Editing a minibinder against an Asp23/Gls24 family protein

The target was an Asp23/Gls24 family envelope stress response protein from Marmoricola endophyticus, or possibly one domain of it. Its binding site spanned strands, loops and helices, mixing exposed hydrophobic side chains with charges of both signs. Every structure and binding effect here was a computed estimate, and none was measured.

Target sequence: MAFRVHGVKETGPSYCRHVEGEALRRAVDAAMVPMVASLGGAGVLDAHWLPDRAGEPVVWLRVRTEIQRVELQAQAWLLPQVQVLLTRLSVPYAVIARLRLEVTSVEAEDDLLNG

Starting binder sequence: RRRRRRRRSLRRAKRIMKRFLINKFFELEEEIEERLAGEDEDDEEEIIRSREIMRKLRIALRMFIRAVDEADDEDELEEIKDEFLRLLLRIVRR

Here is the predicted structure of the unmutated complex.
Amino acid sequence: MAFRVHGVKETGPSYCRHVEGEALRRAVDAAMVPMVASLGGAGVLDAHWLPDRAGEPVVWLRVRTEIQRVELQAQAWLLPQVQVLLTRLSVPYAVIARLRLEVTSVEAEDDLLNG
Amino acid sequence: RRRRRRRRSLRRAKRIMKRFLINKFFELEEEIEERLAGEDEDDEEEIIRSREIMRKLRIALRMFIRAVDEADDEDELEEIKDEFLRLLLRIVRR
Repeated sequence: MAFRVHGVKETGPSYCRHVEGEALRRAVDAAMVPMVASLGGAGVLDAHWLPDRAGEPVVWLRVRTEIQRVELQAQAWLLPQVQVLLTRLSVPYAVIARLRLEVTSVEAEDDLLNG
Repeated sequence: RRRRRRRRSLRRAKRIMKRFLINKFFELEEEIEERLAGEDEDDEEEIIRSREIMRKLRIALRMFIRAVDEADDEDELEEIKDEFLRLLLRIVRR
């Protein structure tokens, strides 16, 4: 599908084009572990970084129960806290400024497999 | 040394597989959004059903991204892909 190729980095308004920003991806991936550790008191078990269809960053936080998911998803402090943690972990501002959060649960995952 | 090379190859295969899963999710997301845009805005039952499907698709994507991260070899990655696609079909049929 892709026709260009010289290993030349494409420079567009979006940093998520075909170079993908390897250093950026590495920084975000590395930040997930300490971020989860810092959010353990809120019940966060793990996290993943995924793009949406526009290429914008989405962080997925996983908790154990649906009650915890609803409670955590309702917390106004959650997004600012994630942004602060990622800032301390040297994640670039462009990622942090556009970040969205989603919360999921083990319970919802289990229901999906059994239902 | 062989183990190190295998780990690098597996890491690359995982990255490719995650992109595949995400792109399949995007295709379904787009189809559902197009269906909703063409629907009568008074069809509340269809809107509720489509929202439920989207919620399940997001859960499925998250589950299977984690499974990819935890896979030990490329054969497991292929099994994960097949299971994901089967689950997506089941979700859409509901």

The binder had 94 residues and three helices. Its first helix met the loop carrying target Arg53, its second crossed the strands around target Trp60, and both its second and third met the helix carrying target Leu112. Each mutant was made from the current lead, initially this starting design. Residues below belong to the binder unless marked as the target's.

1. The first mutant combined Arg15Ile, Glu33Ala, Ile59Val and Asp69Asn. Arg15 had sat near the like charge of target Arg25, Glu33 had formed a salt bridge with target Arg53, Ile59 had packed against target Ala108, Glu109 and Leu112, and Asp69 had hydrogen-bonded to target His48. With these edits, the target was predicted to be held much more weakly. Val59 kept the same partners, but Ile15 and Ala33 had no stable contacts and Asn69 only grazed target His48, which Arg66 no longer packed against. Lost polar contacts and a smaller side chain at 59 could each have contributed.

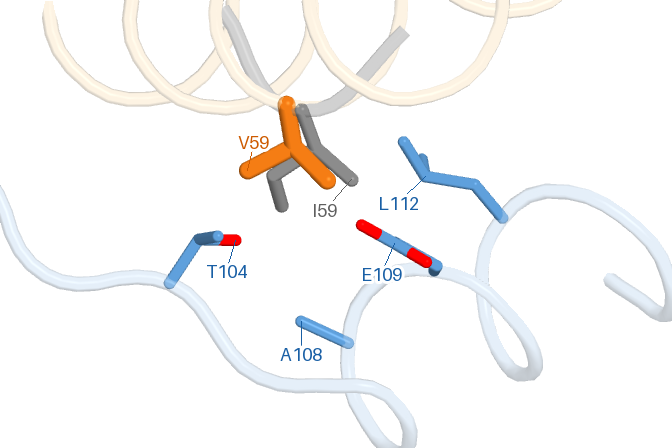
Ile59Val beside target Thr104, Ala108, Glu109 and Leu112, with the old side chain gray, the new one orange and target residues blue. Throughout, dashed lines are the polar contacts of just the one model drawn; only those that persist from model to model count as bonds in the text.

2. Ile59Ala shortened the side chain lying against target Ala108, Glu109 and Leu112. Set against the current lead, its predicted binding was far inferior. No reliable placement on the target emerged. A methyl group probably could not fill the space that isoleucine occupied, suggesting that this packing anchored the interface.

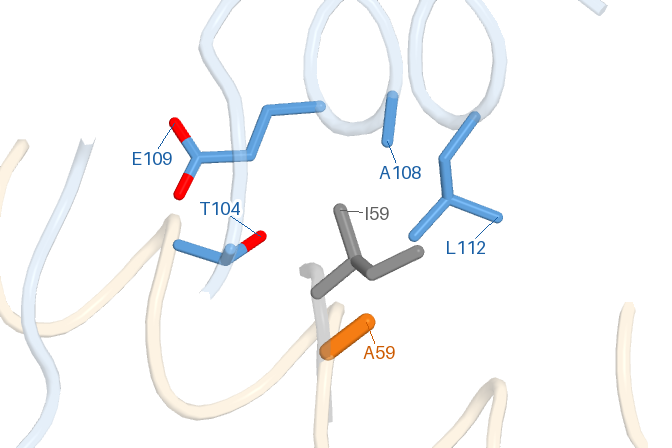
Ile59Ala with target Thr104, Ala108, Glu109 and Leu112.

3. Glu33Gln, Lys56Tyr, Arg62Glu and Arg66Tyr came together. Glu33 had paired with target Arg53, Lys56 had rested on target Leu112, and Arg62 on target Trp60 and Thr104. Arg66 had bridged to target Glu109 while lying against target His48 and Arg62. Modelled binding deteriorated sharply, and the complex could not be predicted with confidence. Removing salt-bridging charges while adding bulky rings may have been too disruptive, though no edit could be singled out.

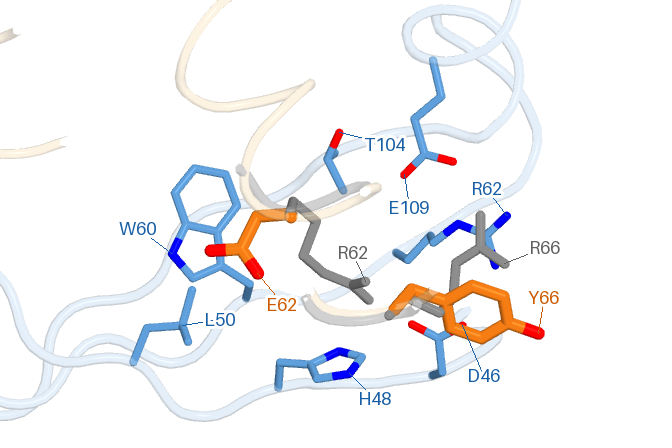
Arg62Glu and Arg66Tyr laid onto the earlier design's pose, near target His48, Trp60, Arg62 and Glu109.

4. This mutant carried Ile22Tyr, Phe26Gln, Glu30Trp and Asp69Tyr. Ile22 had brushed target Leu50 and Pro51, Phe26 had packed against target Asp52 and Arg53, Glu30 had grazed target Arg53, and Asp69 had bonded to target His48. When the edits entered the current lead, predicted binding weakened. The binder shifted, with Tyr22 against target Leu50 and Pro51, Gln26 against target Arg53, Trp30 unengaged and Tyr69 just reaching target Asp29. Arg55 and Arg62 gained salt bridges to target Glu66 and Glu109, respectively, but Glu29 lost its bridge to target Arg53. The new arrangement apparently fitted less well overall.

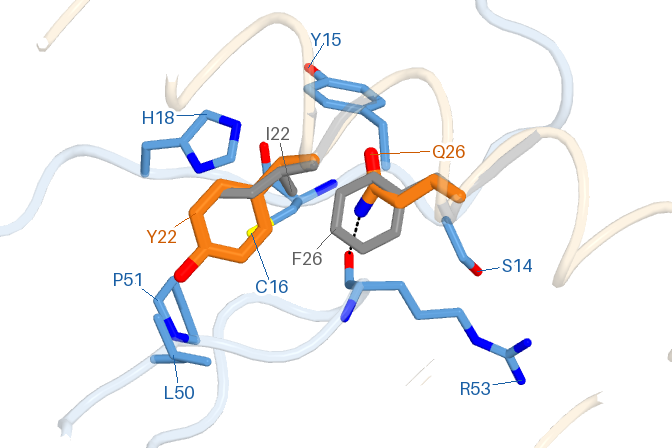
Phe26Gln and Ile22Tyr near target Tyr15, Leu50, Pro51 and Arg53, with the old binder laid onto the new pose.

5. Glu29Ser, Glu30Asp, Asp69Ser and Arg90Gln altered polar residues. Glu29 had bridged to target Arg53 and Glu30 had brushed it, while Asp69 and Arg90 had hydrogen-bonded to target His48 and the backbone of target Leu112, respectively. The edits shifted computed binding unfavorably. Ser29 hydrogen-bonded to target Arg53 and Asp30 took over the salt bridge, but Ser69 and Gln90 made no lasting contacts, and Arg66 lost its pairing with target Glu109. These losses plausibly outweighed the compensation.

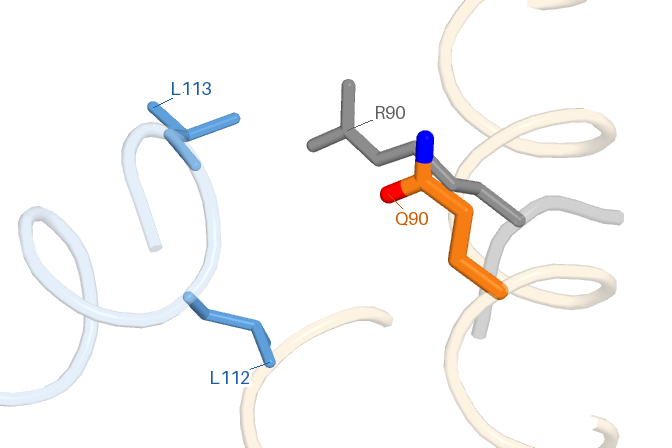
Arg90Gln beside target Leu112 and Leu113.

6. Arg62Ser replaced a long, charged side chain that had packed against target Trp60 and Thr104. With this edit, the target was expected to be held more tightly, and the mutant became the current lead. Ser62 still touched target Trp60, and elsewhere Arg15 gained a salt bridge to target Glu22. A small, neutral residue may have relieved crowding, or reduced the positive charge gathered around binder Arg66 and the target's own Arg62.

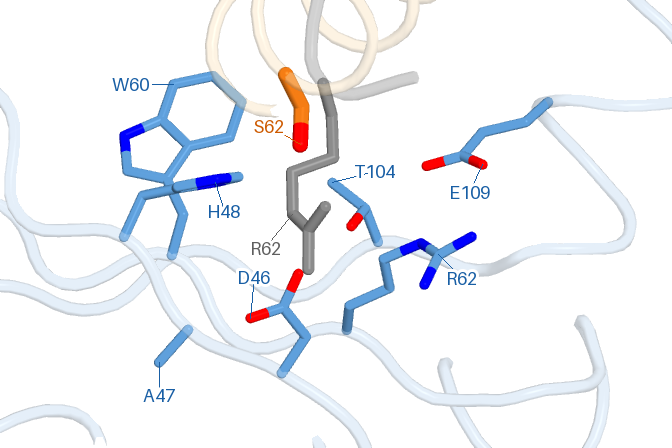
Arg62Ser with target His48, Trp60, Arg62 and Thr104.

7. Arg15Gln, Arg19Gln, Lys81Arg and Arg94Gln followed. Arg15 had bridged to target Glu22 while lying against target Arg25, and Arg19 had skimmed target Ser14 and Tyr15. Lys81 and Arg94 had no stable contacts in this lead. The mutant's predicted binding was practically indistinguishable from the current lead's, so it was not kept. Gln15 only grazed target Arg25, Gln19 bonded to the backbone of target Pro13, and the other edited residues stayed unengaged. At position 15, losing an attraction and a repulsion together may have balanced out.

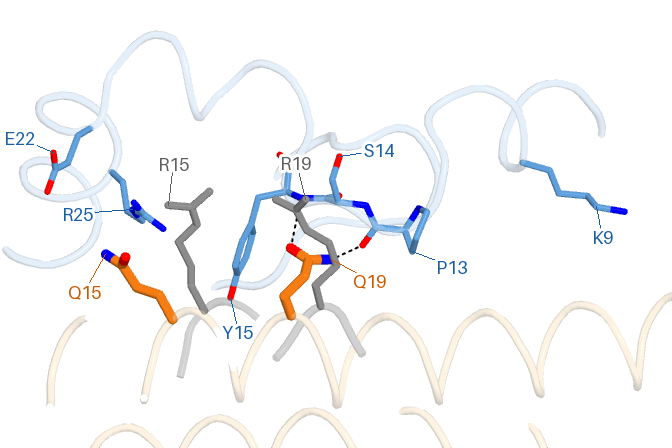
Arg19Gln and Arg15Gln near target Pro13, Ser14, Tyr15, Glu22 and Arg25.

8. Lys18Leu changed a first-helix residue that had no persistent contact with the target. Computed binding fell far below the current lead's. Leu18 made no contact either, while Arg15 lost its bridge to target Glu22 and Ile22 came off target Pro51. An indirect effect on the helix was possible, but the contacts did not explain so large a drop.

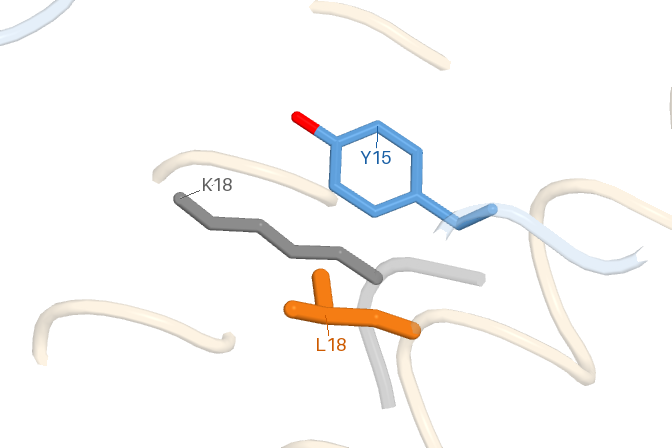
Lys18Leu near target Tyr15.

9. Lys18Arg, Asn23Ser, Ala60Ser and Leu61Met were made together. Lys18 had been unengaged, Asn23 and Ala60 had lightly touched target Pro13 and Leu112, respectively, and Leu61 had packed against target Leu50. Introducing them left predicted binding essentially unchanged, and the current lead stayed. Arg18 lay against target Arg25 despite their like charges, Ser23 made no contact, and Ser60 and Met61 kept their predecessors' partners. These fairly conservative swaps probably preserved the chemistry that mattered.

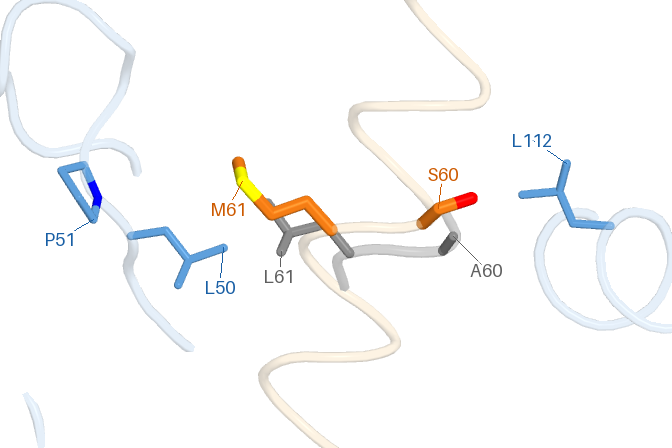
Leu61Met and Ala60Ser with target Leu50, Pro51 and Leu112.

10. The next mutant combined Arg15Leu, Phe20Tyr, Glu31Gln and Arg35Phe. Only Arg15 had steadily touched the target, at Glu22 and Arg25. The set shifted modelled binding favorably, and all four edits passed into the current lead. Leu15 just brushed target Arg25, the other new residues made no stable contacts, and Arg90 gained a hydrogen bond to the backbone of target Leu113. Less repulsion from target Arg25 might have helped, but mutant 7 had also removed that charge without benefit, so the cause remained unclear.

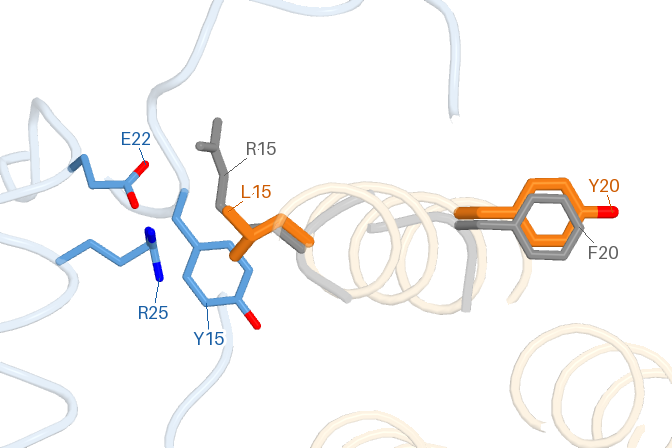
Arg15Leu and Phe20Tyr with target Tyr15, Glu22 and Arg25.

11. Lys56Val changed a residue that had rested against target Leu112. With valine there, the target was predicted to be held far more weakly. Val56 still touched that leucine, but Arg90 lost its bond to the backbone of target Leu113. Lysine's long, flexible chain may have fitted better than a short, branched one, and valine is also less favorable in helices.

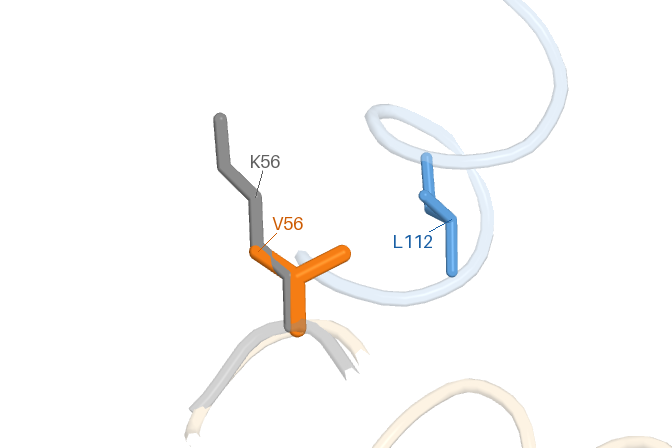
Lys56Val against target Leu112.

12. Leu15Gln, Glu29Asp, Glu74Leu and Arg90Ser formed one mutant. Leu15 had grazed target Arg25, Glu29 had paired with target Arg53, Glu74 had been unengaged, and Arg90 had bonded to the backbone of target Leu112 and Leu113. Against the current lead, computed binding was greatly inferior. Asp29 kept the salt bridge, while Gln15, Leu74 and Ser90 had no steady contacts. Serine's inability to reach the target backbone was a plausible cause, consistent with mutant 5, although position 90 was never edited alone.

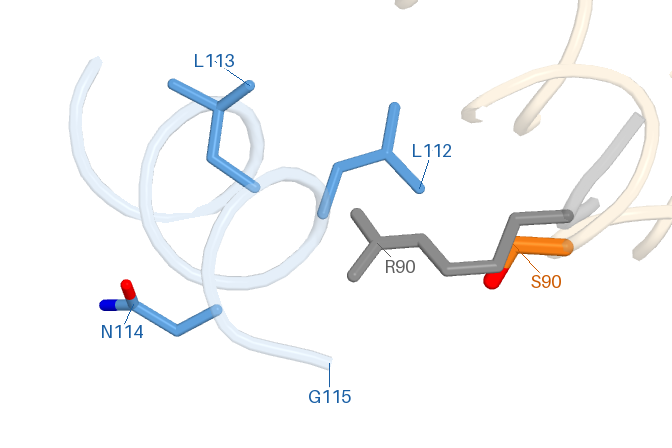
Arg90Ser near target Leu112, Leu113, Asn114 and Gly115.

13. Glu27Asp shortened an acidic residue with no stable target contact. Predicted binding held about steady, and the edit was not kept. Asp27 was likewise unengaged, so retaining the charge on a shorter chain presumably changed little.

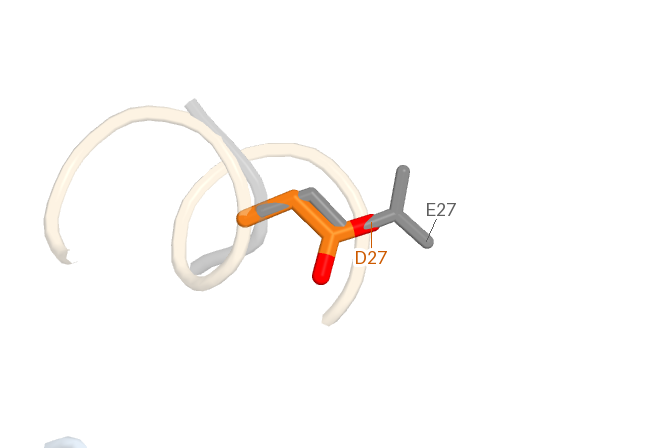
Glu27Asp, with no target residue close enough to be drawn.

14. Ile59Phe, Ser62Leu, Met63Tyr and Glu74Leu were combined. Ile59 had packed against target Glu109 and Leu112, and Met63 against target Glu109 and Leu113. Ser62 had touched target Trp60 and, in this lead, hydrogen-bonded to target His48, while Glu74 had no partner. Once the edits were introduced, modelled binding was severely weakened. The binder moved, putting Phe59 against target Trp60, Thr104 and Ala108, and Leu62 against target Leu50 and Trp60. Tyr63 retained only target Leu113, and Leu74 stayed unengaged. The added bulk probably pushed the second helix out of its fit.

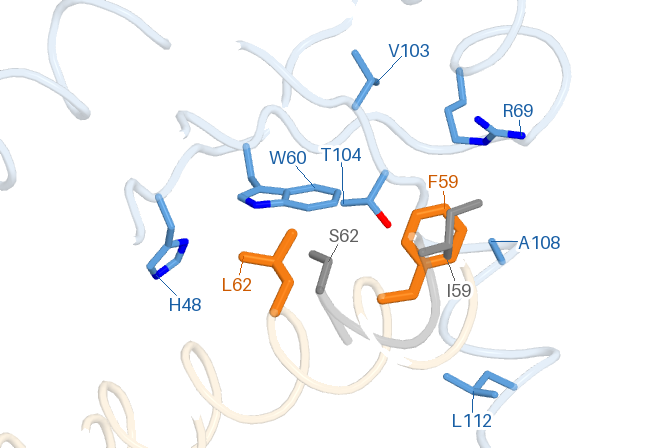
Ile59Phe and Ser62Leu among target His48, Trp60, Thr104, Ala108 and Leu112.

15. Glu33Asp shortened an acid that had paired with target Arg53. It left expected binding about where it was, and the current lead was retained. Asp33 formed the same salt bridge, suggesting that the flexible arginine could accommodate either length.

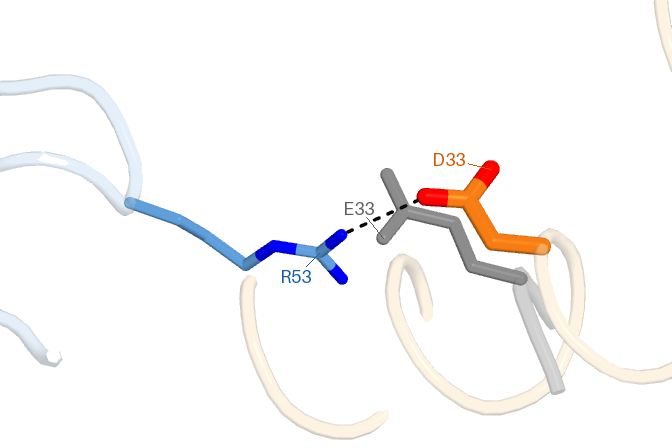
Glu33Asp beside target Arg53.

16. Arg66Met replaced a residue that had bridged to target Asp46 and Glu109 while lying against the like-charged target Arg62. With methionine, the target was predicted to be held less tightly. Met66 packed against target Asp46, His48 and Arg62 but could form no salt bridges. Attraction to the acids had apparently been worth more than the nearby repulsion cost.

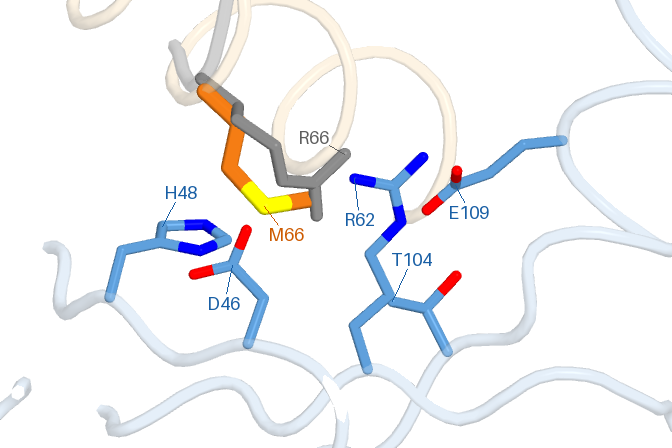
Arg66Met among target Asp46, His48, Arg62, Thr104 and Glu109.

17. Ile22Arg changed a residue that had packed against target Tyr15 and Pro51. Compared with the current lead, its computed binding was inferior. Arg22 lay against target Leu50 and Pro51 and no longer packed on target Tyr15. This largely nonpolar patch probably suited a compact hydrophobic residue better than a long, charged one.

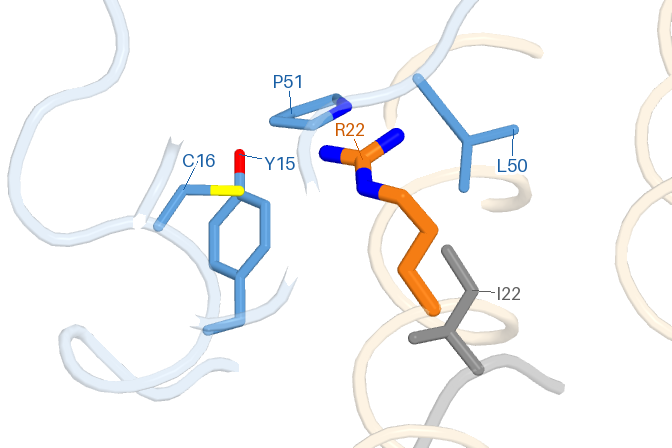
Ile22Arg near target Tyr15, Cys16, Leu50 and Pro51.

The best design overall was mutant 10, carrying Arg15Leu, Phe20Tyr, Glu31Gln, Arg35Phe and Arg62Ser. Its interface was confidently modelled, and its predicted binding was far better than the starting design's.

Final binder sequence: RRRRRRRRSLRRAKLIMKRYLINKFFELEEQIEEFLAGEDEDDEEEIIRSREIMRKLRIALSMFIRAVDEADDEDELEEIKDEFLRLLLRIVRR

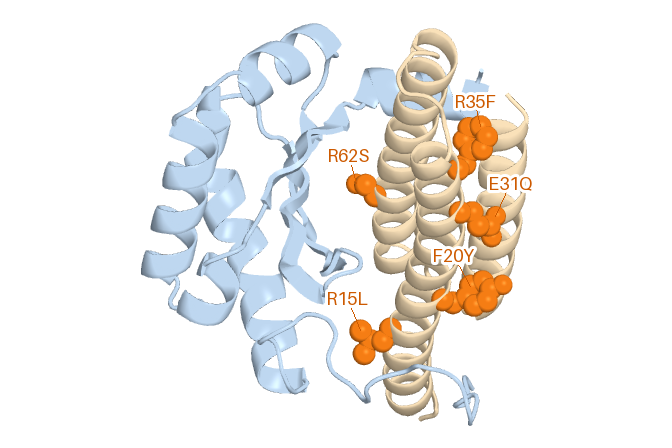
The final complex, with the target pale blue, the binder pale orange and side chains that differ from the start as orange spheres.

For this target, the predictions favored a closely fitted second helix. Single edits supported isoleucine at 59 and lysine at 56 against target Leu112, a small serine at 62 beside target Trp60, and arginine at 66 to pair with target Asp46 and Glu109. They also favored hydrophobic Ile22 against target Tyr15 and Pro51, and keeping Lys18 for reasons the contacts left unclear.

Less directly, the predictions favored acids at 29 and 33 facing target Arg53, with either length serving at 33, and Arg90 reaching the backbone of target Leu112 and Leu113. Phe26, Leu61, Met63, Phe64, Ile65, Leu87 and Ile91 supplied further hydrophobic packing in the final model. The changes to avoid were shrinking 59, placing valine at 56 or leucine at 18, putting arginine at 22, removing the charge at 66, and enlarging 59, 62 and 63 together.